# Nanobody mutations at the UBC9 interface

The target is the SUMO-conjugating enzyme UBC9: MSLSQDRIMEELRKWRKKPLFGFYARPYRNRQGVRDMKKWECGIPGKAGTMWEGGLFKLTMTFPEEYPTKPPKCKFDPPLFHPNVFPKTGTVCLSILKEDESWSAGFSIKEILLGIQELLDNPNPESPAQDKPYHLLKKDPAAYRKRIRRVVKENPFIQE

The starting nanobody, numbered sequentially like the target: EVQLVESGGGLVQPGGSLTLSCAASGSISDFVRMAWYRQAPGKKRELVAGILYKGTEFYADSVKGRFTISRDNAKNSVYLQMNSLRAEDTAVYYCAVREEVGEQKLHWGQGTLVTVSS

Backbone model:
């Protein structure tokens, strides 16, 4: 078992012991039901008190062979309307997810998901990735908020 | 496999103008963000200007109104028009691009020196 596989198993154990309220995170299963430990399906709720509240946003986390030395790649699926999300792939542009910026091998999956949740309502104007949400944020904040409320309605948090 | 070549740097008087060019060579996937950074001696590398996937431009506050970024898709090139240059604009200017697909890493050019001096 590789060092990356050992670390991923440790992170899964820690998640299952104390999962974050409202979030989900689990290894992906392909159409044949085979589990892929290096690809996780995650859900990130919009933080209470923000315009994102009431939403649950699907995110795929993919672990490279060099994990945890290199960060996982995190993508909203489908691509989320957000200034720091790339439009074609849904890839999250965040310093803690970049090896050449602020990634640390010590970051837990919980810390990563919380950091992405915080990014939703705290976009970084110095690292824009998507034209329209960046344009609205800068030029028409009321239209930006209206569009976010629509995104939330299209991605409702669903409780069992 | 992405190689970036900057050109157009040089010595210019305060109030003068320069145009920087950055040409990408080799096999290129779609660039979702192309940008210029600069680094003055003893200072951290800082963003100057960038241009997004659909052409939206963004600028550091210190250069707004003086610098204009543009791109030429047929030549795989990005340009920085620098007007009303000041002594504090003296720096090595770097072209940088980020791919959306693949490793998502930032690709840097070698840099071109701009000196603004009386």
């Amino acid at each position: 078992m590789s060092l990356s596989q050992d670390r991923i198993m440790e992170e899964l154990r820690k998640w299952r012991k104390k999962p974050l309220f409202g979030f989900y995170a689990r290894p992906y299963r392909n159409r044949q039901g085979v589990r892929d430990m290096k690809k996780w399906e995650c859900g990130i709720p919009g933080k209470a008190g923000t315009m994102w509240e009431g939403g649950l946003f699907k995110l795929t986390m993919t672990f490279p062979e060099e994990y945890p030395t290199k960060p996982p790649k995190c993508k909203f699926d489908p691509p989320l309307f957000h200034p720091n999300v790339f439009p074609k792939t849904g890839t999250v542009c965040l310093s803690i997810l970049k090896e050449d910026e602020s990634w640390s091998a010590g970051f837990s999956i919980k810390e990563i998901l919380l950091g992405i949740q915080e990014l939703l309502d705290n976009p970084n104007p110095e690292s824009p990735a998507q034209d329209k949400p960046y344009h609205l944020l800068k030029k028409d904040p009321a239209a930006y908020r209206k569009r976010i409320r629509r995104v939330v309605k299209e991605n409702p948090f669903i409780q069992e | 496999e992405v190689q970036l070549v900057e050109s157009g740097g040089g010595l210019v008087q305060p109030g003068g103008s320069l145009t920087l060019s950055c040409a990408a060579s080799g096999s290129i996937s779609d660039f979702v963000r192309m940008a210029w950074y600069r680094q003055a001696p003893g200072k951290k590398r800082e963003l100057v200007a960038g241009i997004l996937y659909k052409g939206t431009e963004f600028y550091a506050d210190s250069v707004k109104g003086r610098f204009t970024i543009s791109r030429d898709n047929a030549k795989n090139s990005v340009y920085l028009q620098m007007n009303s240059l000041r002594a504090e604009d003296t720096a090595v200017y770097y072209c940088a691009v980020r791919e959306e697909v693949g490793e998502q890493k930032l690709h840097w050019g070698q840099g071109t020196l701009v000196t603004v001096s009386s």

Every structure and binding outcome described here is computed, not measured.

## CDR2 and the target's Pro128–Tyr134 patch

Q: What does methionine in place of the binder's Leu52 do?

A: It gives a poorer predicted binder than the starting design, the first incumbent. In CDR2, Leu52 rests against the target's Pro128, Ala129, Gln130 and Asp131. The mutant has no reliable pose, so a preference for compact leucine over flexible methionine is only an inference.

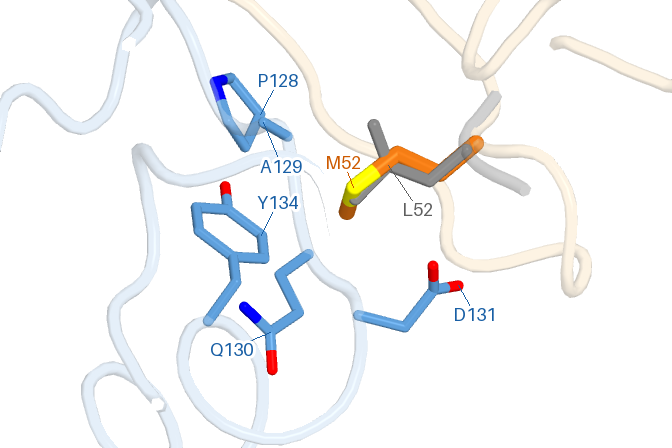
Methionine (orange) in place of Leu52 (gray), with target Pro128 to Asp131 and Tyr134 (blue). The close-ups each come from a single predicted structure, whose polar contacts are dashed; the description keeps to bonds found in a majority of the models.

Q: How does arginine in place of Tyr53 fare?

A: Predicted binding is about the same, and the incumbent stays. Tyrosine only grazes target Asp131, while arginine brings a positive charge near the likewise positive target Lys88. Two binder links disappear at little apparent cost: Gly55's backbone hydrogen bond to Asp131 and Arg98's salt bridge to target Glu101.

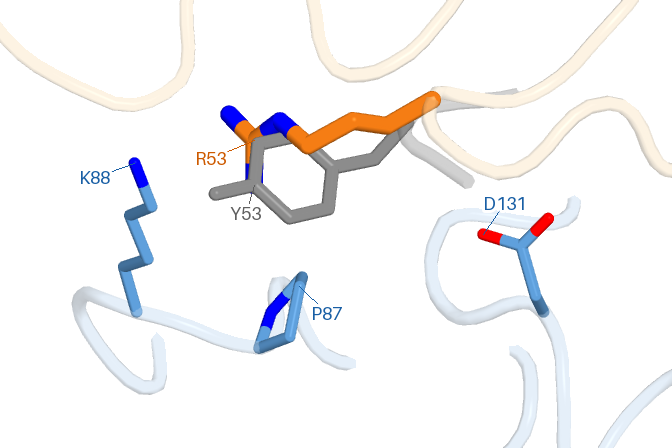
Arginine in place of Tyr53, with target Pro87, Lys88 and Asp131.

Q: What about tyrosine in place of Phe58?

A: This is a comparable predicted binder and is not kept. Either ring lies against target Pro128 and Tyr134, so the added hydroxyl seems to matter little.

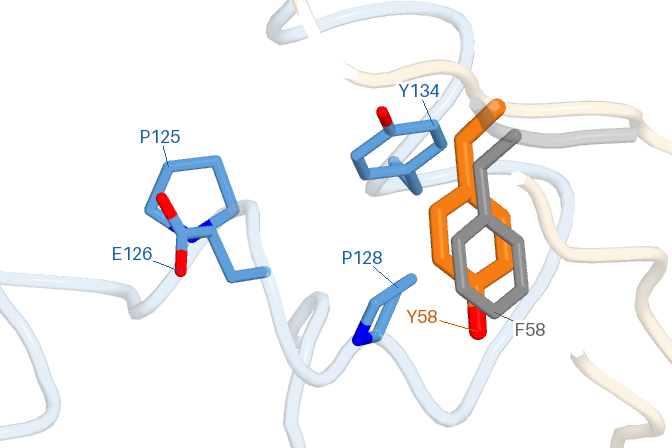
Tyrosine in place of Phe58, with target Pro128 and Tyr134.

Q: What follows from lysine in place of Arg33 plus histidine in place of Leu52?

A: The design is a poorer predicted binder. Arg33, in CDR1, hydrogen-bonds to target Ser127 and the Pro128 backbone, beside Leu52's patch. Lysine offers fewer hydrogen bonds and histidine is more polar than leucine, but the placement is uncertain and neither mutation can be singled out.

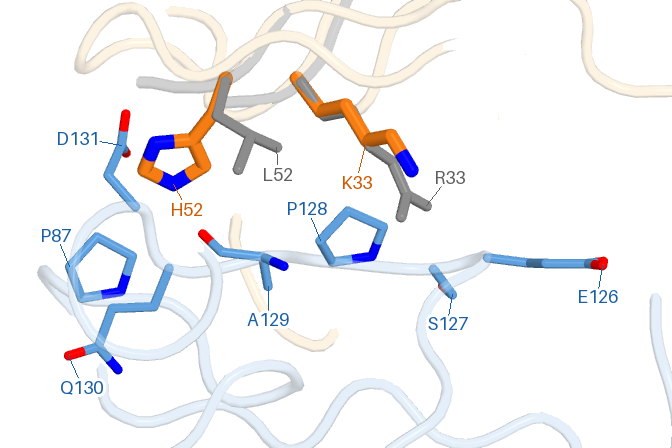
Lysine in place of Arg33 and histidine in place of Leu52, overlaid on the earlier pose, with target Glu126 to Asp131.

## CDR3, CDR2 and the target's Phe86–Thr91 loop

Q: How does arginine in place of Tyr53 fare alongside aspartate in place of Glu100?

A: A better predicted binder results, and both mutations enter the incumbent. In CDR3, Glu100 lies along target Phe86 to Thr89. Aspartate touches less of this loop but keeps hydrogen bonds to its Lys88 backbone and Thr89, while Arg53 only brushes the target. Since arginine alone was neutral, the shorter acid probably supplies the gain.

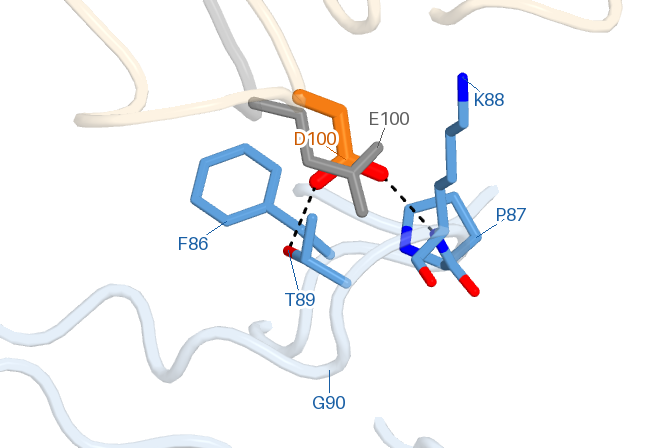
Aspartate in place of Glu100, with target Phe86 to Gly90.

Q: What happens with tryptophan in place of both Phe58 and Gly102?

A: The pair makes a far poorer predicted binder, with no dependable pose. Phe58 sits against target Pro128 and Tyr134, whereas Gly102 has no steady contact. The bulky rings might crowd either site.

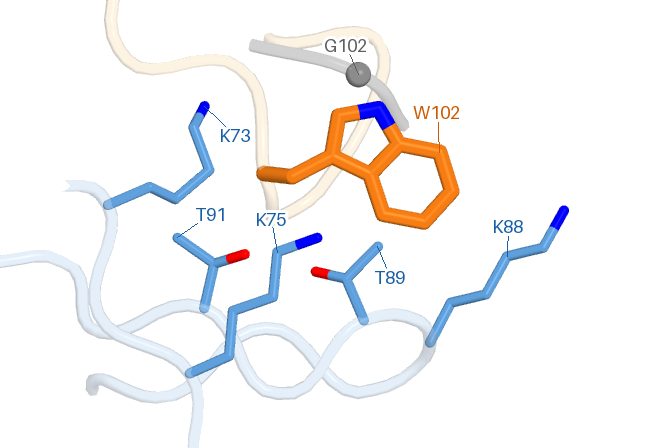
Tryptophan in place of Gly102, overlaid on the earlier pose, with target Lys73, Thr89 and Thr91.

Q: And serine in place of Gly102?

A: It is a far poorer predicted binder and cannot be placed reliably. Contacts do not explain this, as glycine makes no lasting ones. CDR3 may need a backbone turn that glycine adopts most easily.

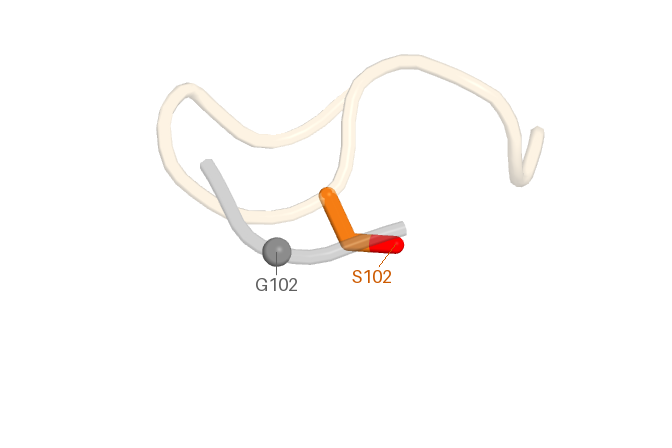
Serine in place of Gly102, with no target residue near enough to draw.

Q: What comes of asparagine in place of Leu52 with tyrosine in place of Gly55?

A: This design is a far poorer predicted binder, and its pose is unresolved. Asparagine may weaken Leu52's nonpolar packing, and tyrosine may distort the turn where Gly55's backbone hydrogen-bonds to target Asp131. Their effects cannot be separated.

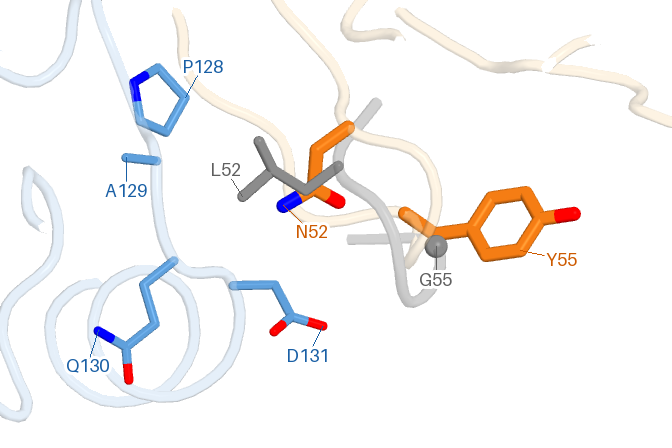
Asparagine in place of Leu52 and tyrosine in place of Gly55, with target Pro128 to Asp131.

Q: What does serine in place of the binder's Val101 do?

A: It yields a far better predicted binder, which becomes the incumbent. Valine leans on target Lys88, whereas serine's backbone hydrogen-bonds to target Thr91. The binder's Val32, Leu52 and Glu103 gain packing against target Ala129, Tyr134 and Lys73, respectively, although Val32 leaves target Pro87 and Glu103 loses a backbone bond to Lys73. A small polar residue may let the whole interface settle more snugly.

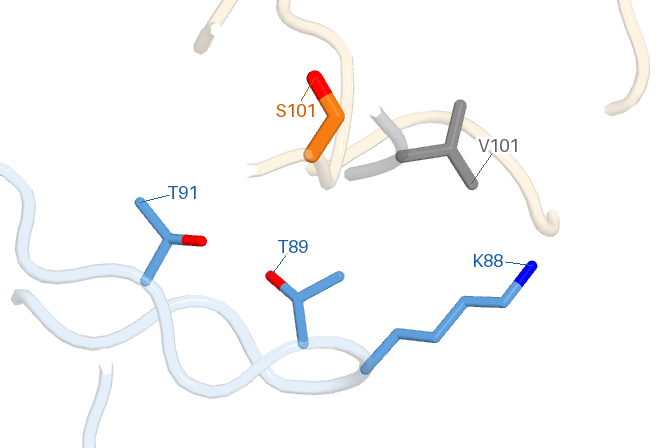
Serine in place of Val101, with target Lys88, Thr89 and Thr91.

Q: How do alanine in place of Lys54 and glutamine in place of Asp100 fare together?

A: They give a far poorer predicted binder without a trustworthy pose. Lys54 meets target Asp131 through packing and a backbone hydrogen bond, and Asp100 hydrogen-bonds to target Lys88 and Thr89. Trimming the lysine or lengthening and neutralizing the acid could each be responsible.

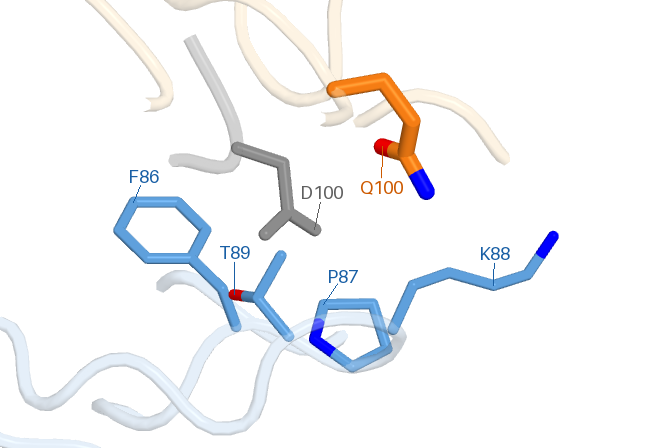
Glutamine in place of Asp100, with target Phe86 to Thr89.

Q: What about isoleucine in place of Asp100?

A: The result is a far poorer predicted binder, of uncertain pose. Aspartate hydrogen-bonds to target Thr89 and to the backbone of Lys88 and Thr89. A hydrocarbon side chain cannot do so, which probably explains the drop.

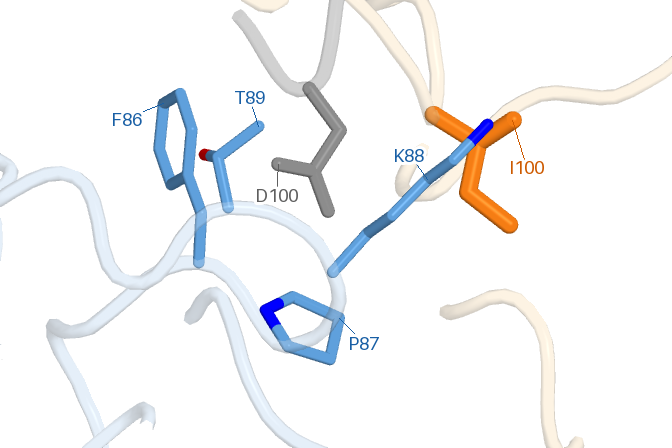
Isoleucine in place of Asp100, overlaid on the earlier pose, with target Phe86 to Thr89.

## Around the target's Phe86 and Lys88

Q: What is the effect of isoleucine in place of Val32?

A: It makes a far poorer predicted binder. Val32, in CDR1, fits against target Phe86 and Ala129. Isoleucine also reaches target Pro87, but the salt bridge from binder Asp30 to target Lys88 disappears. The extra bulk may nudge CDR1 out of position.

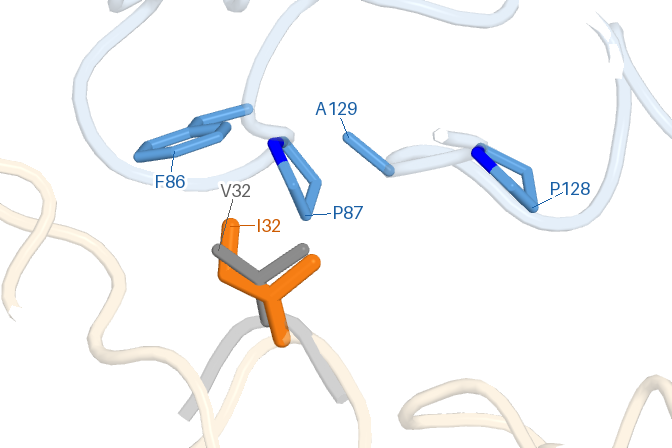
Isoleucine in place of Val32, with target Phe86, Pro87 and Ala129.

Q: How does histidine in place of Arg53 compare?

A: It is a poorer predicted binder. In this incumbent, Arg53 lies against target Lys88 despite their like charges. Histidine, perhaps too short to do the same, merely skims target Asp131.

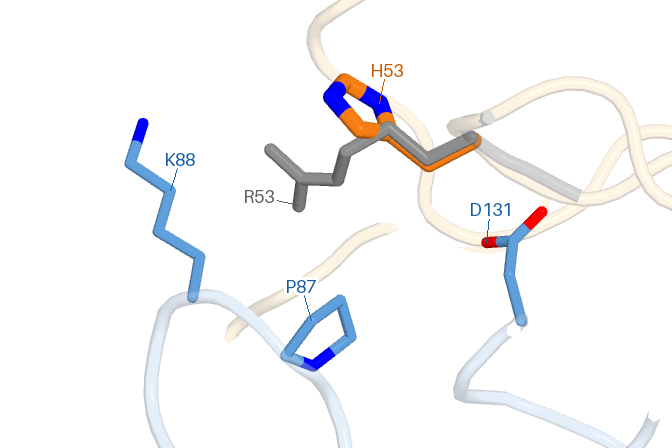
Histidine in place of Arg53, with target Pro87, Lys88 and Asp131.

Q: What results from histidine in place of Ser29 and lysine in place of the binder's Arg98?

A: A far poorer predicted binder emerges. Position 29 loses a faint contact with target Lys88, while the new lysine, like arginine, rests on target Phe86 near the positive target Lys98. Elsewhere, binder Asp30 loses its salt bridge, and Val32 and Leu52 part from target Ala129 and Tyr134. This suggests a wider shift, which either mutation could cause.

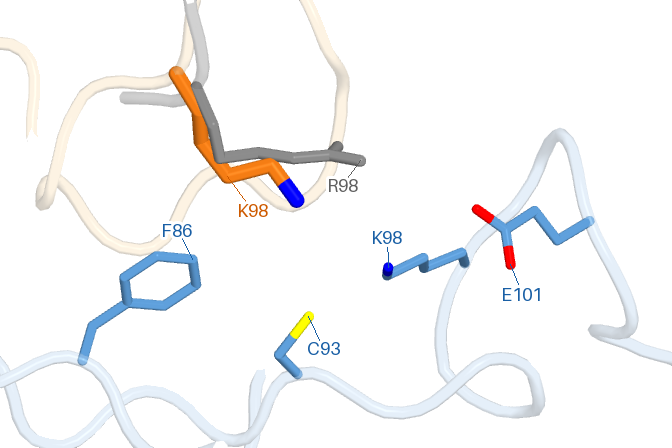
Lysine in place of Arg98, with target Phe86, Lys98 and Glu101.

Q: What about serine in place of Arg53 with glutamate in place of Asp100?

A: Together they make a far poorer predicted binder. Serine gives up the packing against target Lys88. Glutamate keeps the bonds to the target's backbone but loses the one to Thr89's side chain, and binder Ser101 no longer bonds to target Thr91. The longer acid may displace CDR3, though serine may share the cost.

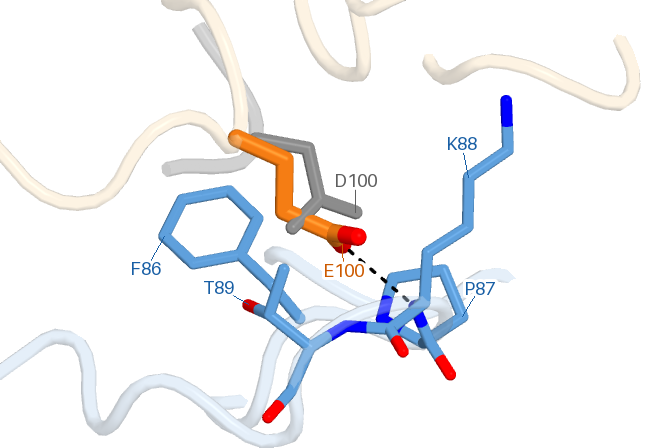
Glutamate in place of Asp100, with target Phe86 to Thr89.

## The flanks: target Lys73, Lys98 and Tyr134

Q: How do glutamine in place of Ser101 and aspartate in place of Glu103 fare?

A: The design is a far poorer predicted binder. Ser101's backbone bond to target Thr91 and Glu103's salt bridge to target Lys73 give way to glancing contacts. Binder Gln104 also loses its hydrogen bond to the target's Val92 backbone. Glutamine may be too large, aspartate too short, or both.

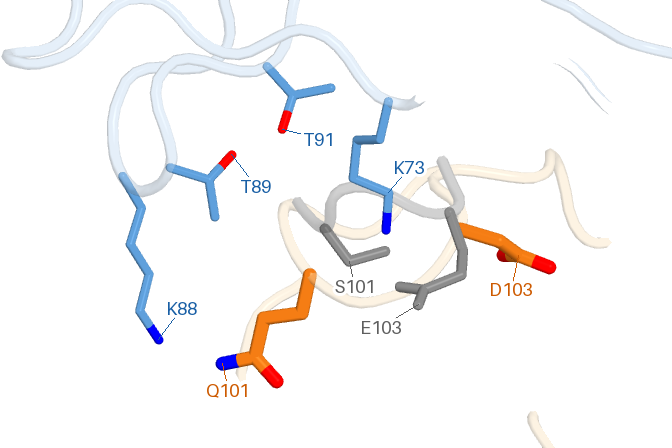
Glutamine in place of Ser101 and aspartate in place of Glu103, with target Lys73, Thr89 and Thr91.

Q: What does leucine in place of the binder's Arg98 do?

A: It produces a poorer predicted binder. Leucine still touches target Phe86 and removes a positive charge near target Lys98. That would seem helpful, so the contacts leave this outcome unexplained.

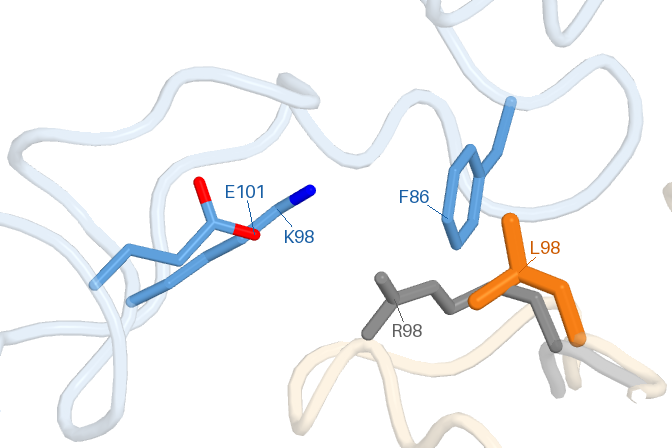
Leucine in place of Arg98, with target Phe86, Lys98 and Glu101.

Q: What happens with isoleucine in place of Leu52 and asparagine in place of Phe58?

A: This is a far poorer predicted binder, lacking a settled pose. Both original residues press against target Pro128 and Tyr134. Altered branching at 52, loss of the ring at 58, or both may disrupt this nonpolar cluster.

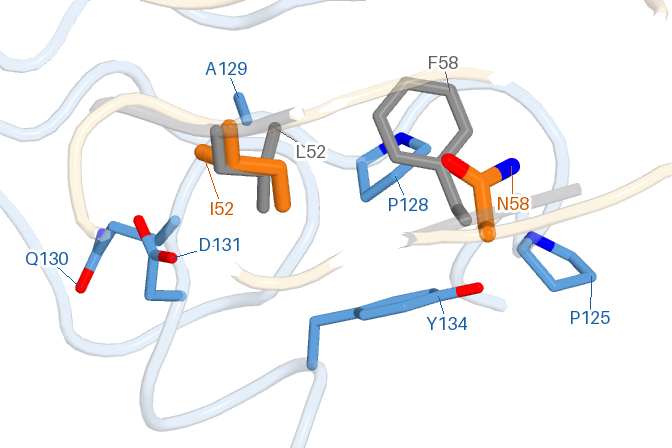
Isoleucine in place of Leu52 and asparagine in place of Phe58, with target Pro128, Asp131 and Tyr134.

## The whole interface

The best design, a far better predicted binder than the start, carries arginine in place of Tyr53, aspartate in place of Glu100 and serine in place of Val101: EVQLVESGGGLVQPGGSLTLSCAASGSISDFVRMAWYRQAPGKKRELVAGILRKGTEFYADSVKGRFTISRDNAKNSVYLQMNSLRAEDTAVYYCAVREDSGEQKLHWGQGTLVTVSS

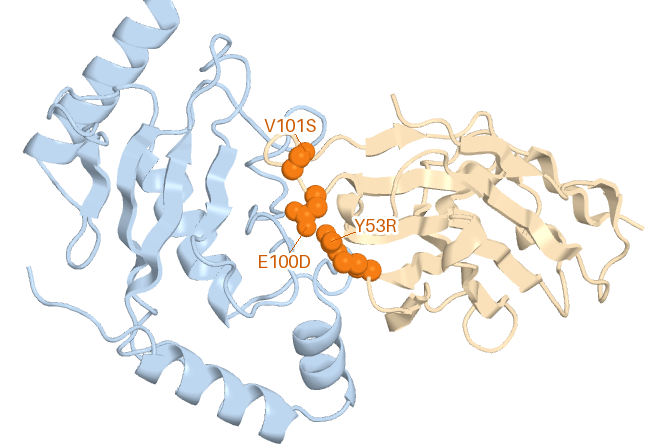
The final complex, with UBC9 pale blue, the nanobody pale orange and the mutated side chains as orange spheres.

Along the target's Phe86–Thr91 loop, the predictions favor a short acid at binder position 100, a small serine at 101 and glycine at 102, with Glu103 reaching target Lys73. Binder Asp30 and Arg53 engage target Lys88, while Val32 and Arg98 cover target Phe86.

At the target's Pro128–Tyr134 patch, they favor leucine at binder position 52 and phenylalanine or tyrosine at 58. The best design also keeps Arg33's hydrogen bond to the target's Pro128 backbone, and backbone bonds from binder residues 54 to 56 to target Asp131.

The predictions argue against extra bulk at binder position 32, any side chain at 102, a longer or nonpolar residue at 100, and replacing Leu52 or Arg98, even when the mutation looks chemically mild.